Engineer: The target is a GRAM domain-containing protein from Eubacteriales, possibly just one domain of it: MKKNLFIVSFCYHGLLGGDIIADDNAITYKTGKLTIPANLRNLEMKYTDIAGITEDRALFLPAVTIHMRSGESYKFVVFFARKRFCELLRSHGVM

The starting binder is a nanobody, numbered sequentially along its chain: QVQLQESGGGLVQAGGSLRLSCAASGRTFSSLPMGWFRQAPGKEREFVATIASFNGRTYYTDSVKGRFTISRDNAKNTVYLQMNSLKPDDTAVYYCAANDGGVFKYKDQEYYDYWGQGTQVTVSS

Co-folded model of the target and the binder:
């Protein structure tokens, strides 16, 4: 599994499976699910636009909420390597 | 059963002040973004103010900036809207709302999962 790829589910009226891919400037959620608005099927979150993160659980599942500086937030279940995901964000200045 | 109950509405003269309260029950709301919307007669319900759960940041629609202040008292599980320098155009039913979904966009009423019944605010000339 690539270090910059994370298997996730987006918490949007249920759990919508997809991937988060991290690059030098952003994390991007991608899904092929059509039950979600088109602008959320490829959701780019630039590190400079992220105000912070909150770690939580959805019952037994590890989750992270991404809080944008603009006031939006997006919650993802991170099935594997939540610690590595959060450390990657911290390495780009996200707290 | 989660419930939001607004109070503090009423009749006030232009230039006056009013404080709305939104008491939450059925769960703790300290971890949820909460906000206020309003609906004037014959108009769509519109965003007024939101207080974020993450960092306590507040957001306002332009027409109320500098006049309205949203705040929260987590010990009382209550959110407030202090409304100063009221204008006749502020006349509306004011609704309290809370987000409990995985997506939050503070201006968009569709992302608020819990709603109060509303409280009438009437501002006379």

Where do they meet?

Analyst: The binder's CDR3 loop lies against target residues Phe10 to His13 and Ser70 to Lys75, a mix of strand and loop. CDR2 reaches target Ala51, Gly52 and His67, as well as Ser70 and Gly71. Every structure and binding effect here comes from computation, not experiment.

Engineer: Binder Phe54, in CDR2, rests on target Ala51, Gly52 and His67. Will Phe54→Thr let the binder engage the target more strongly?

Analyst: No, it is predicted to engage far less strongly, and no reliable pose emerges. Threonine is probably too short to cover the flat patch beneath the ring. The starting design stays the baseline.

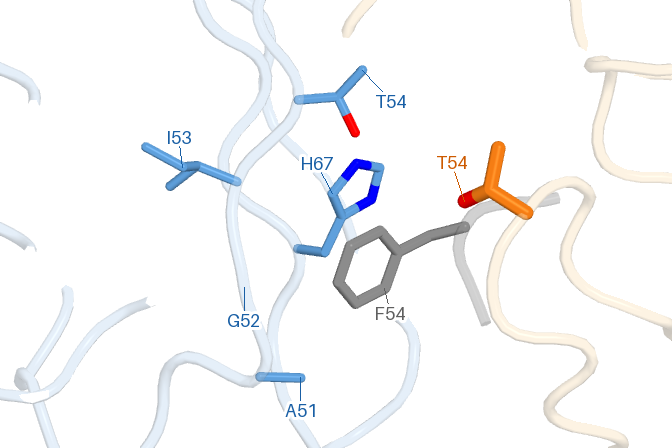
Phe54→Thr, overlaid on the earlier pose near target Ala51, Gly52 and His67, with the old side chain gray, the new one orange and target residues blue. These views use one predicted model apiece and draw its polar contacts as dashes; the text follows the consensus of the predictions, so the two can differ.

Engineer: In CDR3, Lys105 lies against target Glu72 and Tyr74, and Tyr106 against Gly71. Would Lys105→Met/Tyr106→Gln make the binder better?

Analyst: Probably not; the prediction looks worse, and the placement is uncertain. Losing a positive charge beside target Glu72 or a ring over Gly71 could matter, but the two are inseparable here.

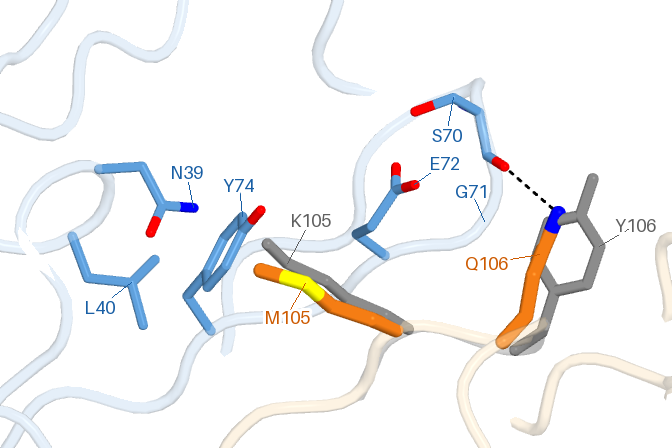
Lys105→Met/Tyr106→Gln near target Gly71, Glu72 and Tyr74.

Engineer: Gly102 makes a backbone hydrogen bond with target Lys75, and Phe54 covers the His67 patch. Would Phe54→Asp/Gly102→Asn hurt how this binder sticks?

Analyst: Yes, it's predicted to hurt badly, leaving no dependable pose. Aspartate puts a charge where a ring packs, while asparagine may restrict a turn that glycine allows. Either could contribute.

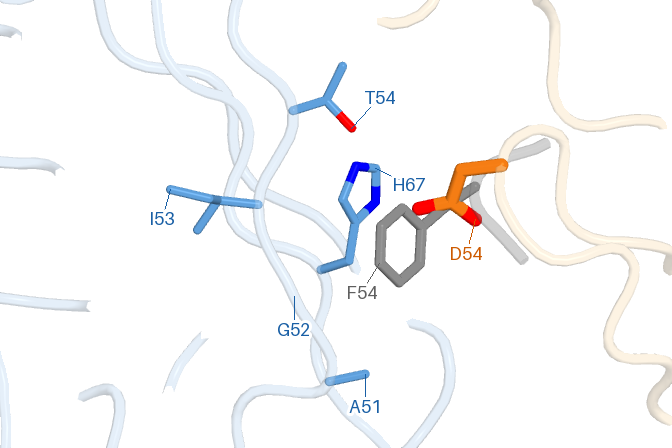
Phe54→Asp, overlaid on the earlier pose near target Ala51, Gly52 and His67.

Engineer: Tyr59 in CDR2 contacts target Ser70 and Gly71, Val103 contacts Phe10, Tyr12 and Tyr74, and Tyr106 contacts Gly71. Help me understand the effect of Tyr59→Trp/Val103→Ala/Tyr106→Arg on recognition.

Analyst: Predicted recognition looks essentially the same. Trp59 keeps the same partners, Ala103 loses target Tyr74, and Arg106 hydrogen-bonds to the backbone of target Ser70. Gains and losses may cancel, or each edit may matter little. The baseline stands.

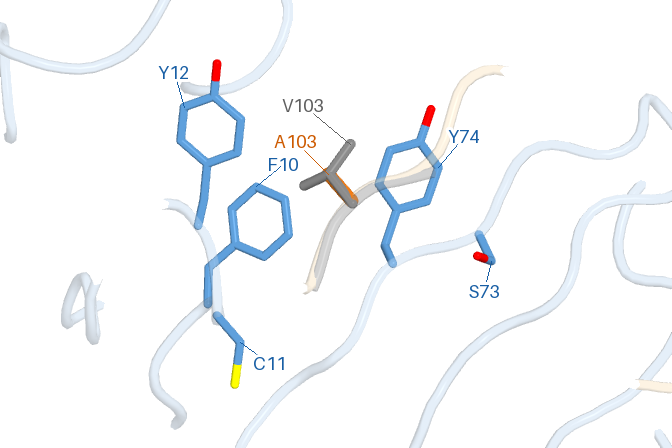
Val103→Ala near target Phe10, Tyr12 and Tyr74.

Engineer: Val103 sits among those three target aromatics. Will Val103→Ser alone let the binder engage more strongly?

Analyst: Yes, more strongly in the prediction, and this becomes the baseline. Ser103 still touches target Phe10, pairs backbone to backbone with Cys11, and hydrogen-bonds to the backbones of Cys11 and Lys75. The other bond to target Lys75 shifts from binder Gly102 to Gly101. A small hydroxyl apparently satisfies backbone groups that valine's side chain cannot.

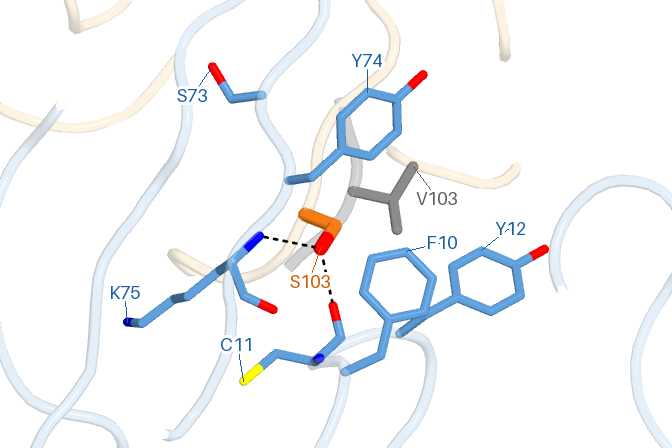
Val103→Ser near target Phe10, Cys11 and Lys75.

Engineer: Phe54 lies on target Ala51, Gly52 and His67, Lys105 on Glu72 and Tyr74, and Glu110 has a backbone hydrogen bond to His13. Would Phe54→Tyr/Lys105→Ser/Glu110→Asn make the binder better?

Analyst: Probably, yes; it is predicted to bind better, so all three enter the baseline. Tyr54 keeps target Gly52 and His67, Ser105 only grazes Glu72, and Asn110 preserves the bond to His13. With no new contact, the gain has no obvious structural explanation.

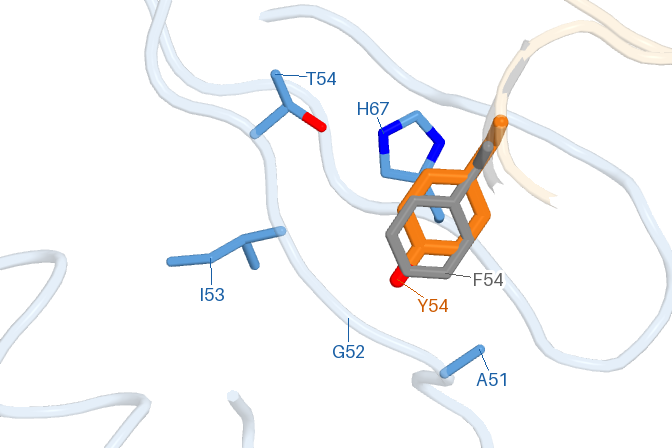
Phe54→Tyr near target Ala51, Gly52 and His67.

Engineer: Tyr54 now covers target Gly52 and His67, and Ser103 bonds to Cys11 and Lys75. Would Tyr54→Gln/Ser103→Val hurt how it sticks?

Analyst: Yes, the predicted harm is large, and the binder has no settled position. The pair removes both a ring and a bonding hydroxyl, each a plausible cause.

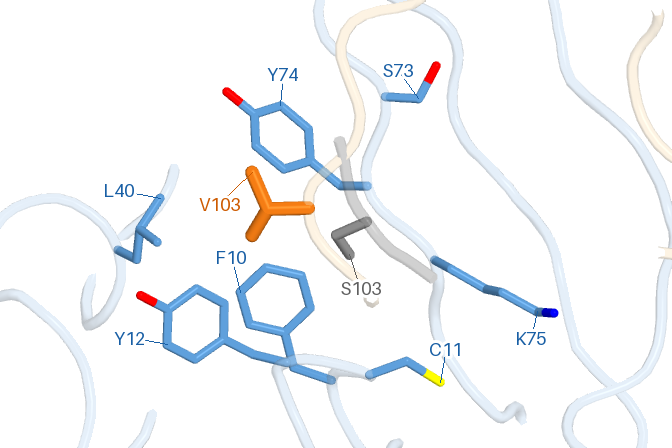
Ser103→Val near target Phe10, Cys11 and Lys75.

Engineer: With Tyr54 still on target Gly52 and His67, how does Tyr54→Phe alone affect recognition?

Analyst: Recognition is predicted to suffer. Phe54 keeps both contacts and regains target Ala51, so packing doesn't explain it. The hydroxyl seems useful, perhaps by suiting a partly exposed edge, though no hydrogen bond from it appears. Tyr54 stays.

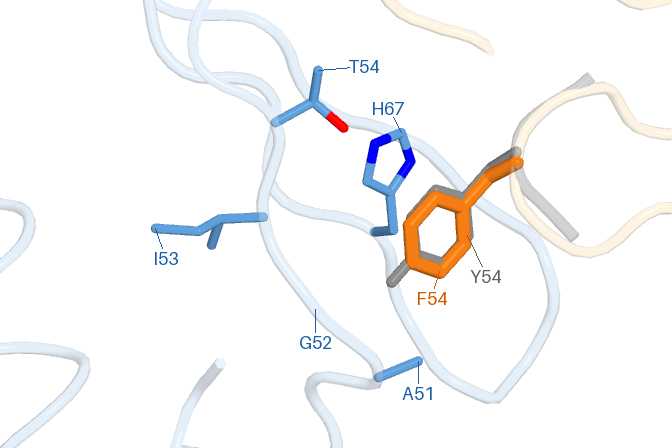
Tyr54→Phe near target Ala51, Gly52 and His67.

Engineer: Ser105 skims target Glu72, Tyr106 rests on Gly71, and Tyr54 on Gly52 and His67. Will Tyr54→Gln/Ser105→Leu/Tyr106→Asn strengthen engagement?

Analyst: No, predicted engagement is much weaker, with no trustworthy pose. Two rings lying over target glycines disappear together. Glycine leaves a flat surface that amide side chains probably cover poorly, although leucine may also contribute.

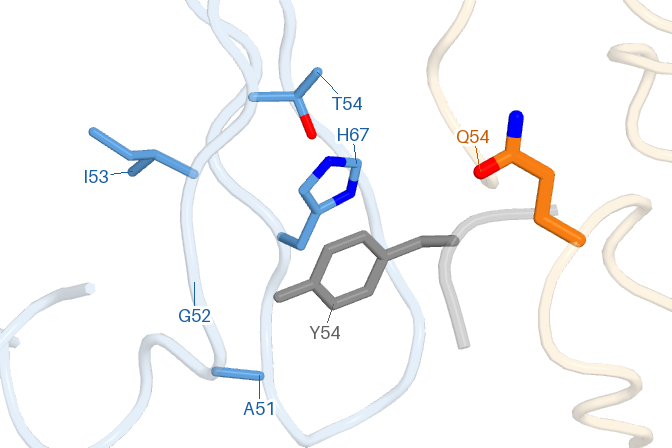
Tyr54→Gln, overlaid on the earlier pose near target Gly52 and His67.

Engineer: Ser103 bonds to target Cys11 and Lys75, and Asn110 to His13. Would Ser103→Val/Asn110→Glu make the binder better?

Analyst: Probably not; it looks far worse in the prediction, and the pose is unresolved. Losing serine's hydrogen bonds is a likely factor. Yet the starting design docks with both Val103 and Glu110, so their cost seems to depend on the residues at 54 and 105.

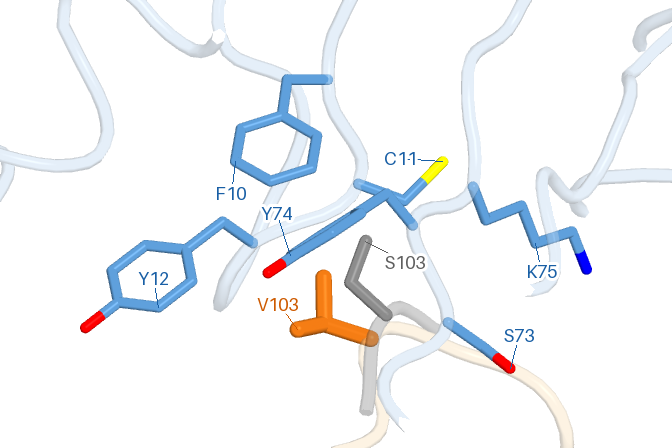
Ser103→Val near target Cys11, Tyr74 and Lys75.

Engineer: Gly101 has a backbone hydrogen bond to target Lys75, and Ser105 just brushes Glu72. Would Gly101→Met/Ser105→Tyr hurt how it sticks?

Analyst: No, it should help, actually, going by the prediction, and both edits join the baseline. Met101 trades the bond for packing against target Tyr12 and His13, while Tyr105 spreads over Gly71 and Glu72. Both probably cover surface that the small residues leave open, though their shares are unknown.

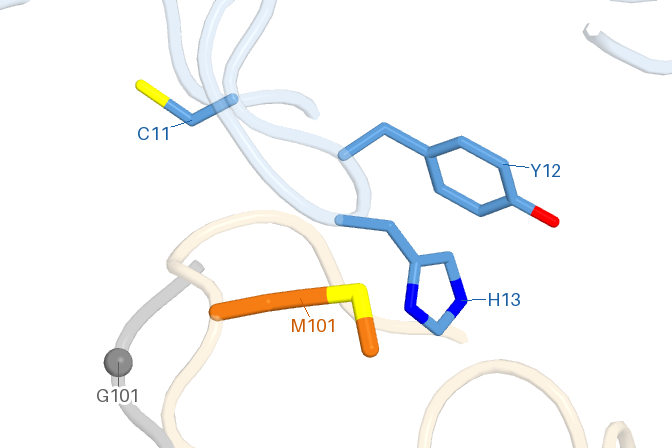
Gly101→Met near target Tyr12 and His13, with the old binder overlaid on the new pose.

Engineer: Tyr105 lies on target Gly71 and Glu72, with Tyr106 also on Gly71. What does Tyr105→Arg/Tyr106→Asp do to recognition?

Analyst: Predicted recognition suffers greatly. Arg105 contacts target Glu72 and hydrogen-bonds to Tyr74, but Asp106 finds no lasting partner. Binder Ser103 picks up target Tyr74 and loses its backbone pairing with Cys11. Uncovering target Gly71 and bringing an acid near Glu72 may both cost something.

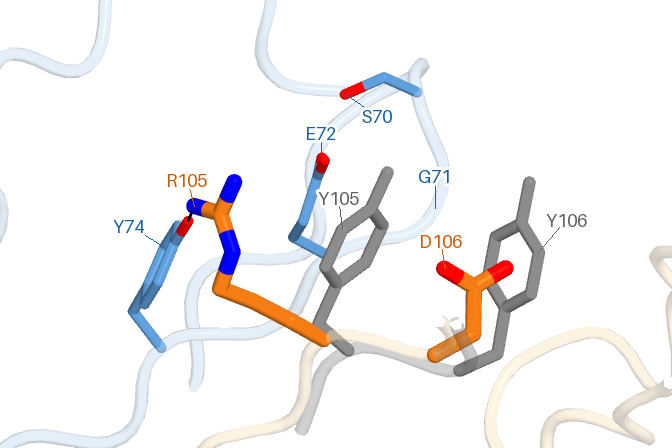
Tyr105→Arg/Tyr106→Asp near target Gly71, Glu72 and Tyr74.

Engineer: Tyr59 now only grazes target Gly71, Ser103 bonds to Cys11 and Lys75, and Phe104 pairs backbones with Ser73. Will Tyr59→Asn/Ser103→Tyr/Phe104→Ile strengthen engagement?

Analyst: No, it is expected to weaken sharply, and no convincing pose forms. Tyrosine may be too bulky for serine's place against the target backbone, but the other edits could share the blame.

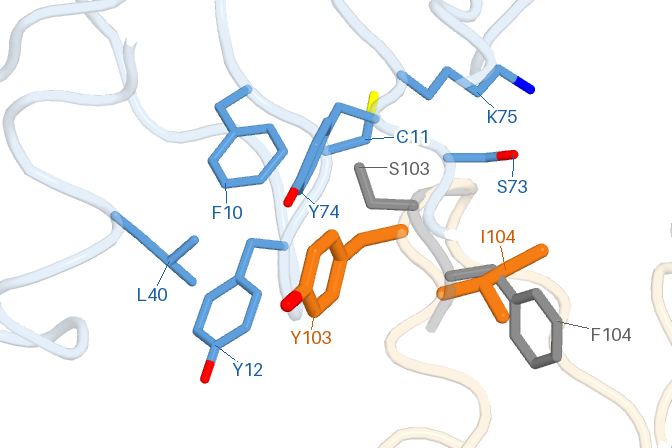
Ser103→Tyr/Phe104→Ile near target Cys11, Ser73 and Lys75.

Engineer: Ser103 sits by target Phe10, Cys11 and Lys75, and Asn110 bonds to His13. Would Ser103→Lys/Asn110→Trp make the binder better?

Analyst: Probably not; the prediction is far worse, with no clear docking position. Lysine would bring length and positive charge near target Lys75, and tryptophan adds considerable bulk. Either might displace the loop.

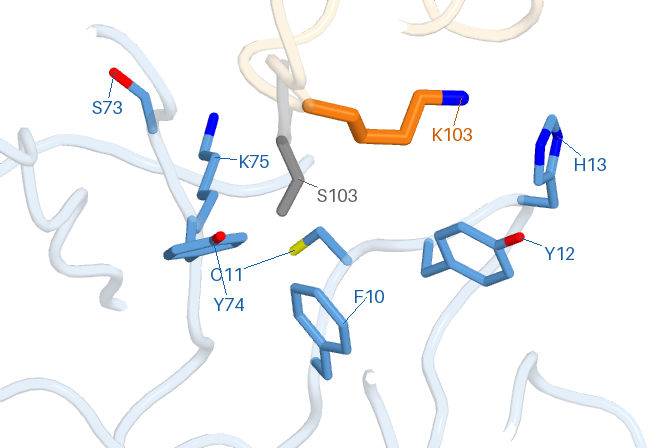
Ser103→Lys near target Phe10, Cys11 and Lys75.

Engineer: In this baseline Tyr54 touches target His67, Met101 touches Tyr12 and His13, and Asn110 bonds to His13. Would Tyr54→Phe/Met101→Leu/Asn110→Tyr hurt how it sticks?

Analyst: Yes, it's predicted to hurt a lot. Phe54 contacts target Gly52 and His67, and Tyr110 keeps the backbone bond, but Leu101 reaches only His13. Branched leucine may fit against target Tyr12 less well than flexible methionine. Tyr54→Phe is also unfavorable alone in an earlier baseline, so the loss may be shared.

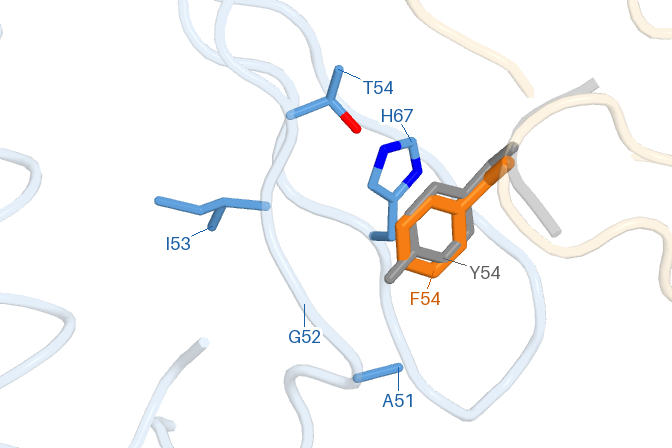
Tyr54→Phe near target Gly52 and His67.

Engineer: Tyr111 packs against target Tyr12, Phe104 pairs with Ser73, and Tyr54 meets His67. How does Tyr54→Phe/Phe104→Ile/Tyr111→Asp affect recognition?

Analyst: Recognition suffers severely in the prediction, and the pose is uncertain. Aspartate removes an aromatic partner for target Tyr12, and isoleucine might reshape the loop beside Ser73. Neither is separated from the edit at 54.

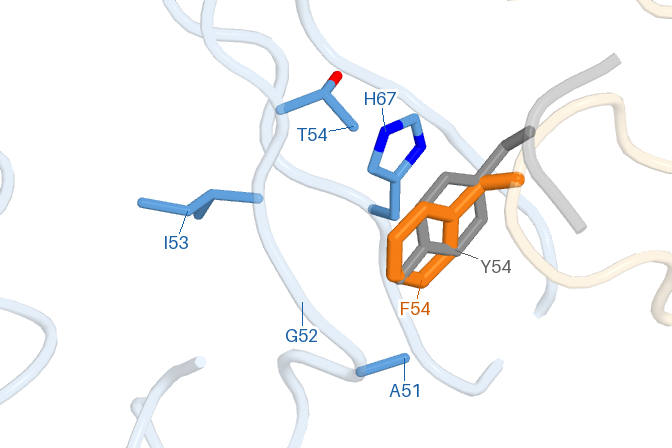
Tyr54→Phe near target Gly52, Thr54 and His67.

Engineer: Tyr105 covers target Gly71 and Glu72. Will Tyr105→Arg by itself strengthen engagement?

Analyst: No, it is predicted to engage about as strongly, so Tyr105 stays. Arg105 lies along target Glu72 and Tyr74 and hydrogen-bonds to the latter, perhaps offsetting the lost Gly71 contact and binder Ser103's lost backbone pairing with Cys11. This points to Tyr106→Asp as the main liability when those two edits are combined.

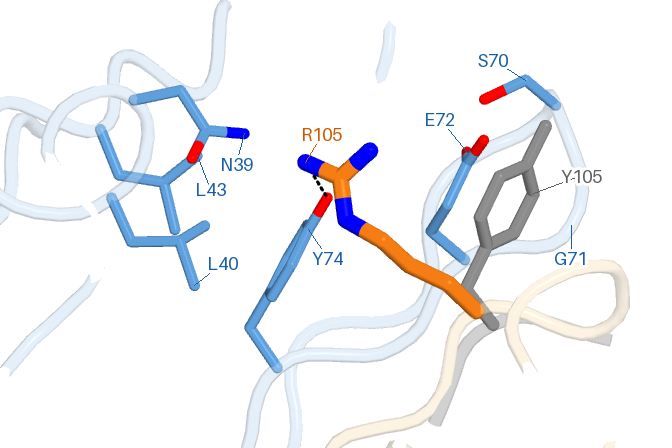
Tyr105→Arg near target Gly71, Glu72 and Tyr74.

Engineer: Gly102 lightly touches target Cys11 and Lys75, Ser103 bonds to both, and Tyr105 covers Gly71 and Glu72. Would Gly102→Arg/Ser103→Gly/Tyr105→Phe make the binder better?

Analyst: Probably not; predicted binding is much worse, without a credible pose. Glycine at 103 has no hydroxyl to offer, and arginine at 102 may crowd or repel target Lys75. The effect of Phe105 can't be separated out.

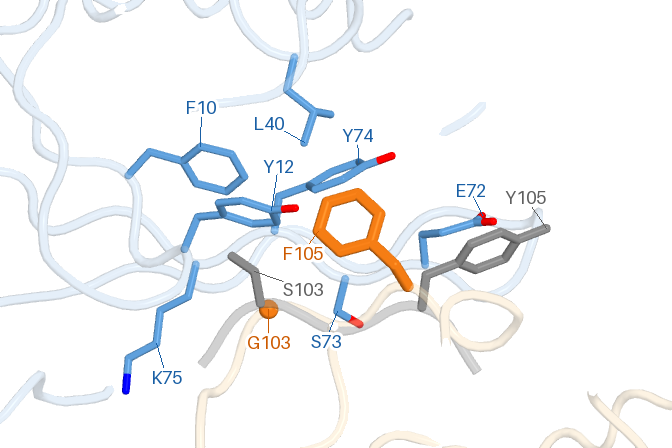
Ser103→Gly/Tyr105→Phe near target Phe10, Glu72 and Lys75.

Engineer: Ser103 bonds to target Cys11 and Lys75, Asn110 bonds to His13, and Tyr111 rests on Tyr12. Would Ser103→Asp/Asn110→Asp/Tyr111→Phe hurt how it sticks?

Analyst: Yes, it's predicted to hurt greatly, and the binder cannot be placed reliably. Aspartate cannot donate hydrogen bonds as serine does, and its charge may sit badly against backbone carbonyls, though the other edits could matter too.

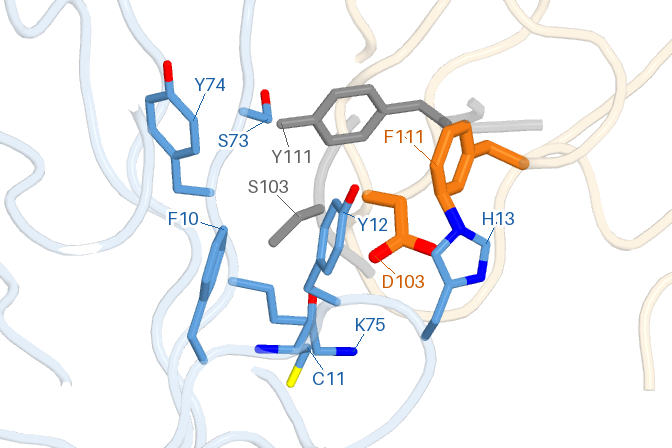
Ser103→Asp/Tyr111→Phe near target Cys11, Tyr12 and Lys75.

Engineer: Which design comes out best overall?

Analyst: The one carrying Phe54→Tyr/Gly101→Met/Val103→Ser/Lys105→Tyr/Glu110→Asn. It has a confidently modelled interface and is predicted to bind far better than the start: QVQLQESGGGLVQAGGSLRLSCAASGRTFSSLPMGWFRQAPGKEREFVATIASYNGRTYYTDSVKGRFTISRDNAKNTVYLQMNSLKPDDTAVYYCAANDMGSFYYKDQNYYDYWGQGTQVTVSS

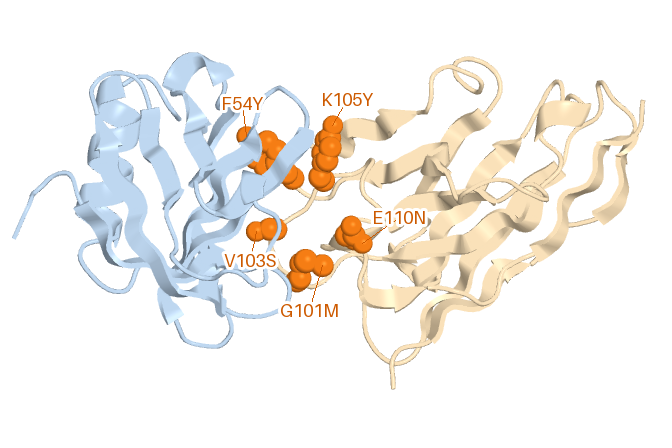
The whole final complex, with the target pale blue, the binder pale orange and side chains that differ from the start as orange spheres.

Engineer: So what does this target want from a binder?

Analyst: The predictions favor a CDR3 fastened to the target's backbone, with packing on both sides. Binder position 103 suits a small hydroxyl, serine, bonding to target Cys11 and Lys75. The backbones of binder Phe104 and Asn110 add bonds to target Ser73 and His13, though their side-chain preferences are never isolated.

On one side, binder Met101 and Tyr111 supply flexible and aromatic packing against target Tyr12. On the other, binder Tyr105 and Tyr106 cover target Gly71, with arginine about equally good at 105. In CDR2, position 54 favors a ring against target His67, preferably tyrosine.

The predictions argue against short or non-aromatic polar residues at 54 and aspartate at 106. Bulky or charged residues at 103, and replacements for Gly102, also look risky, although that evidence comes only from combined edits.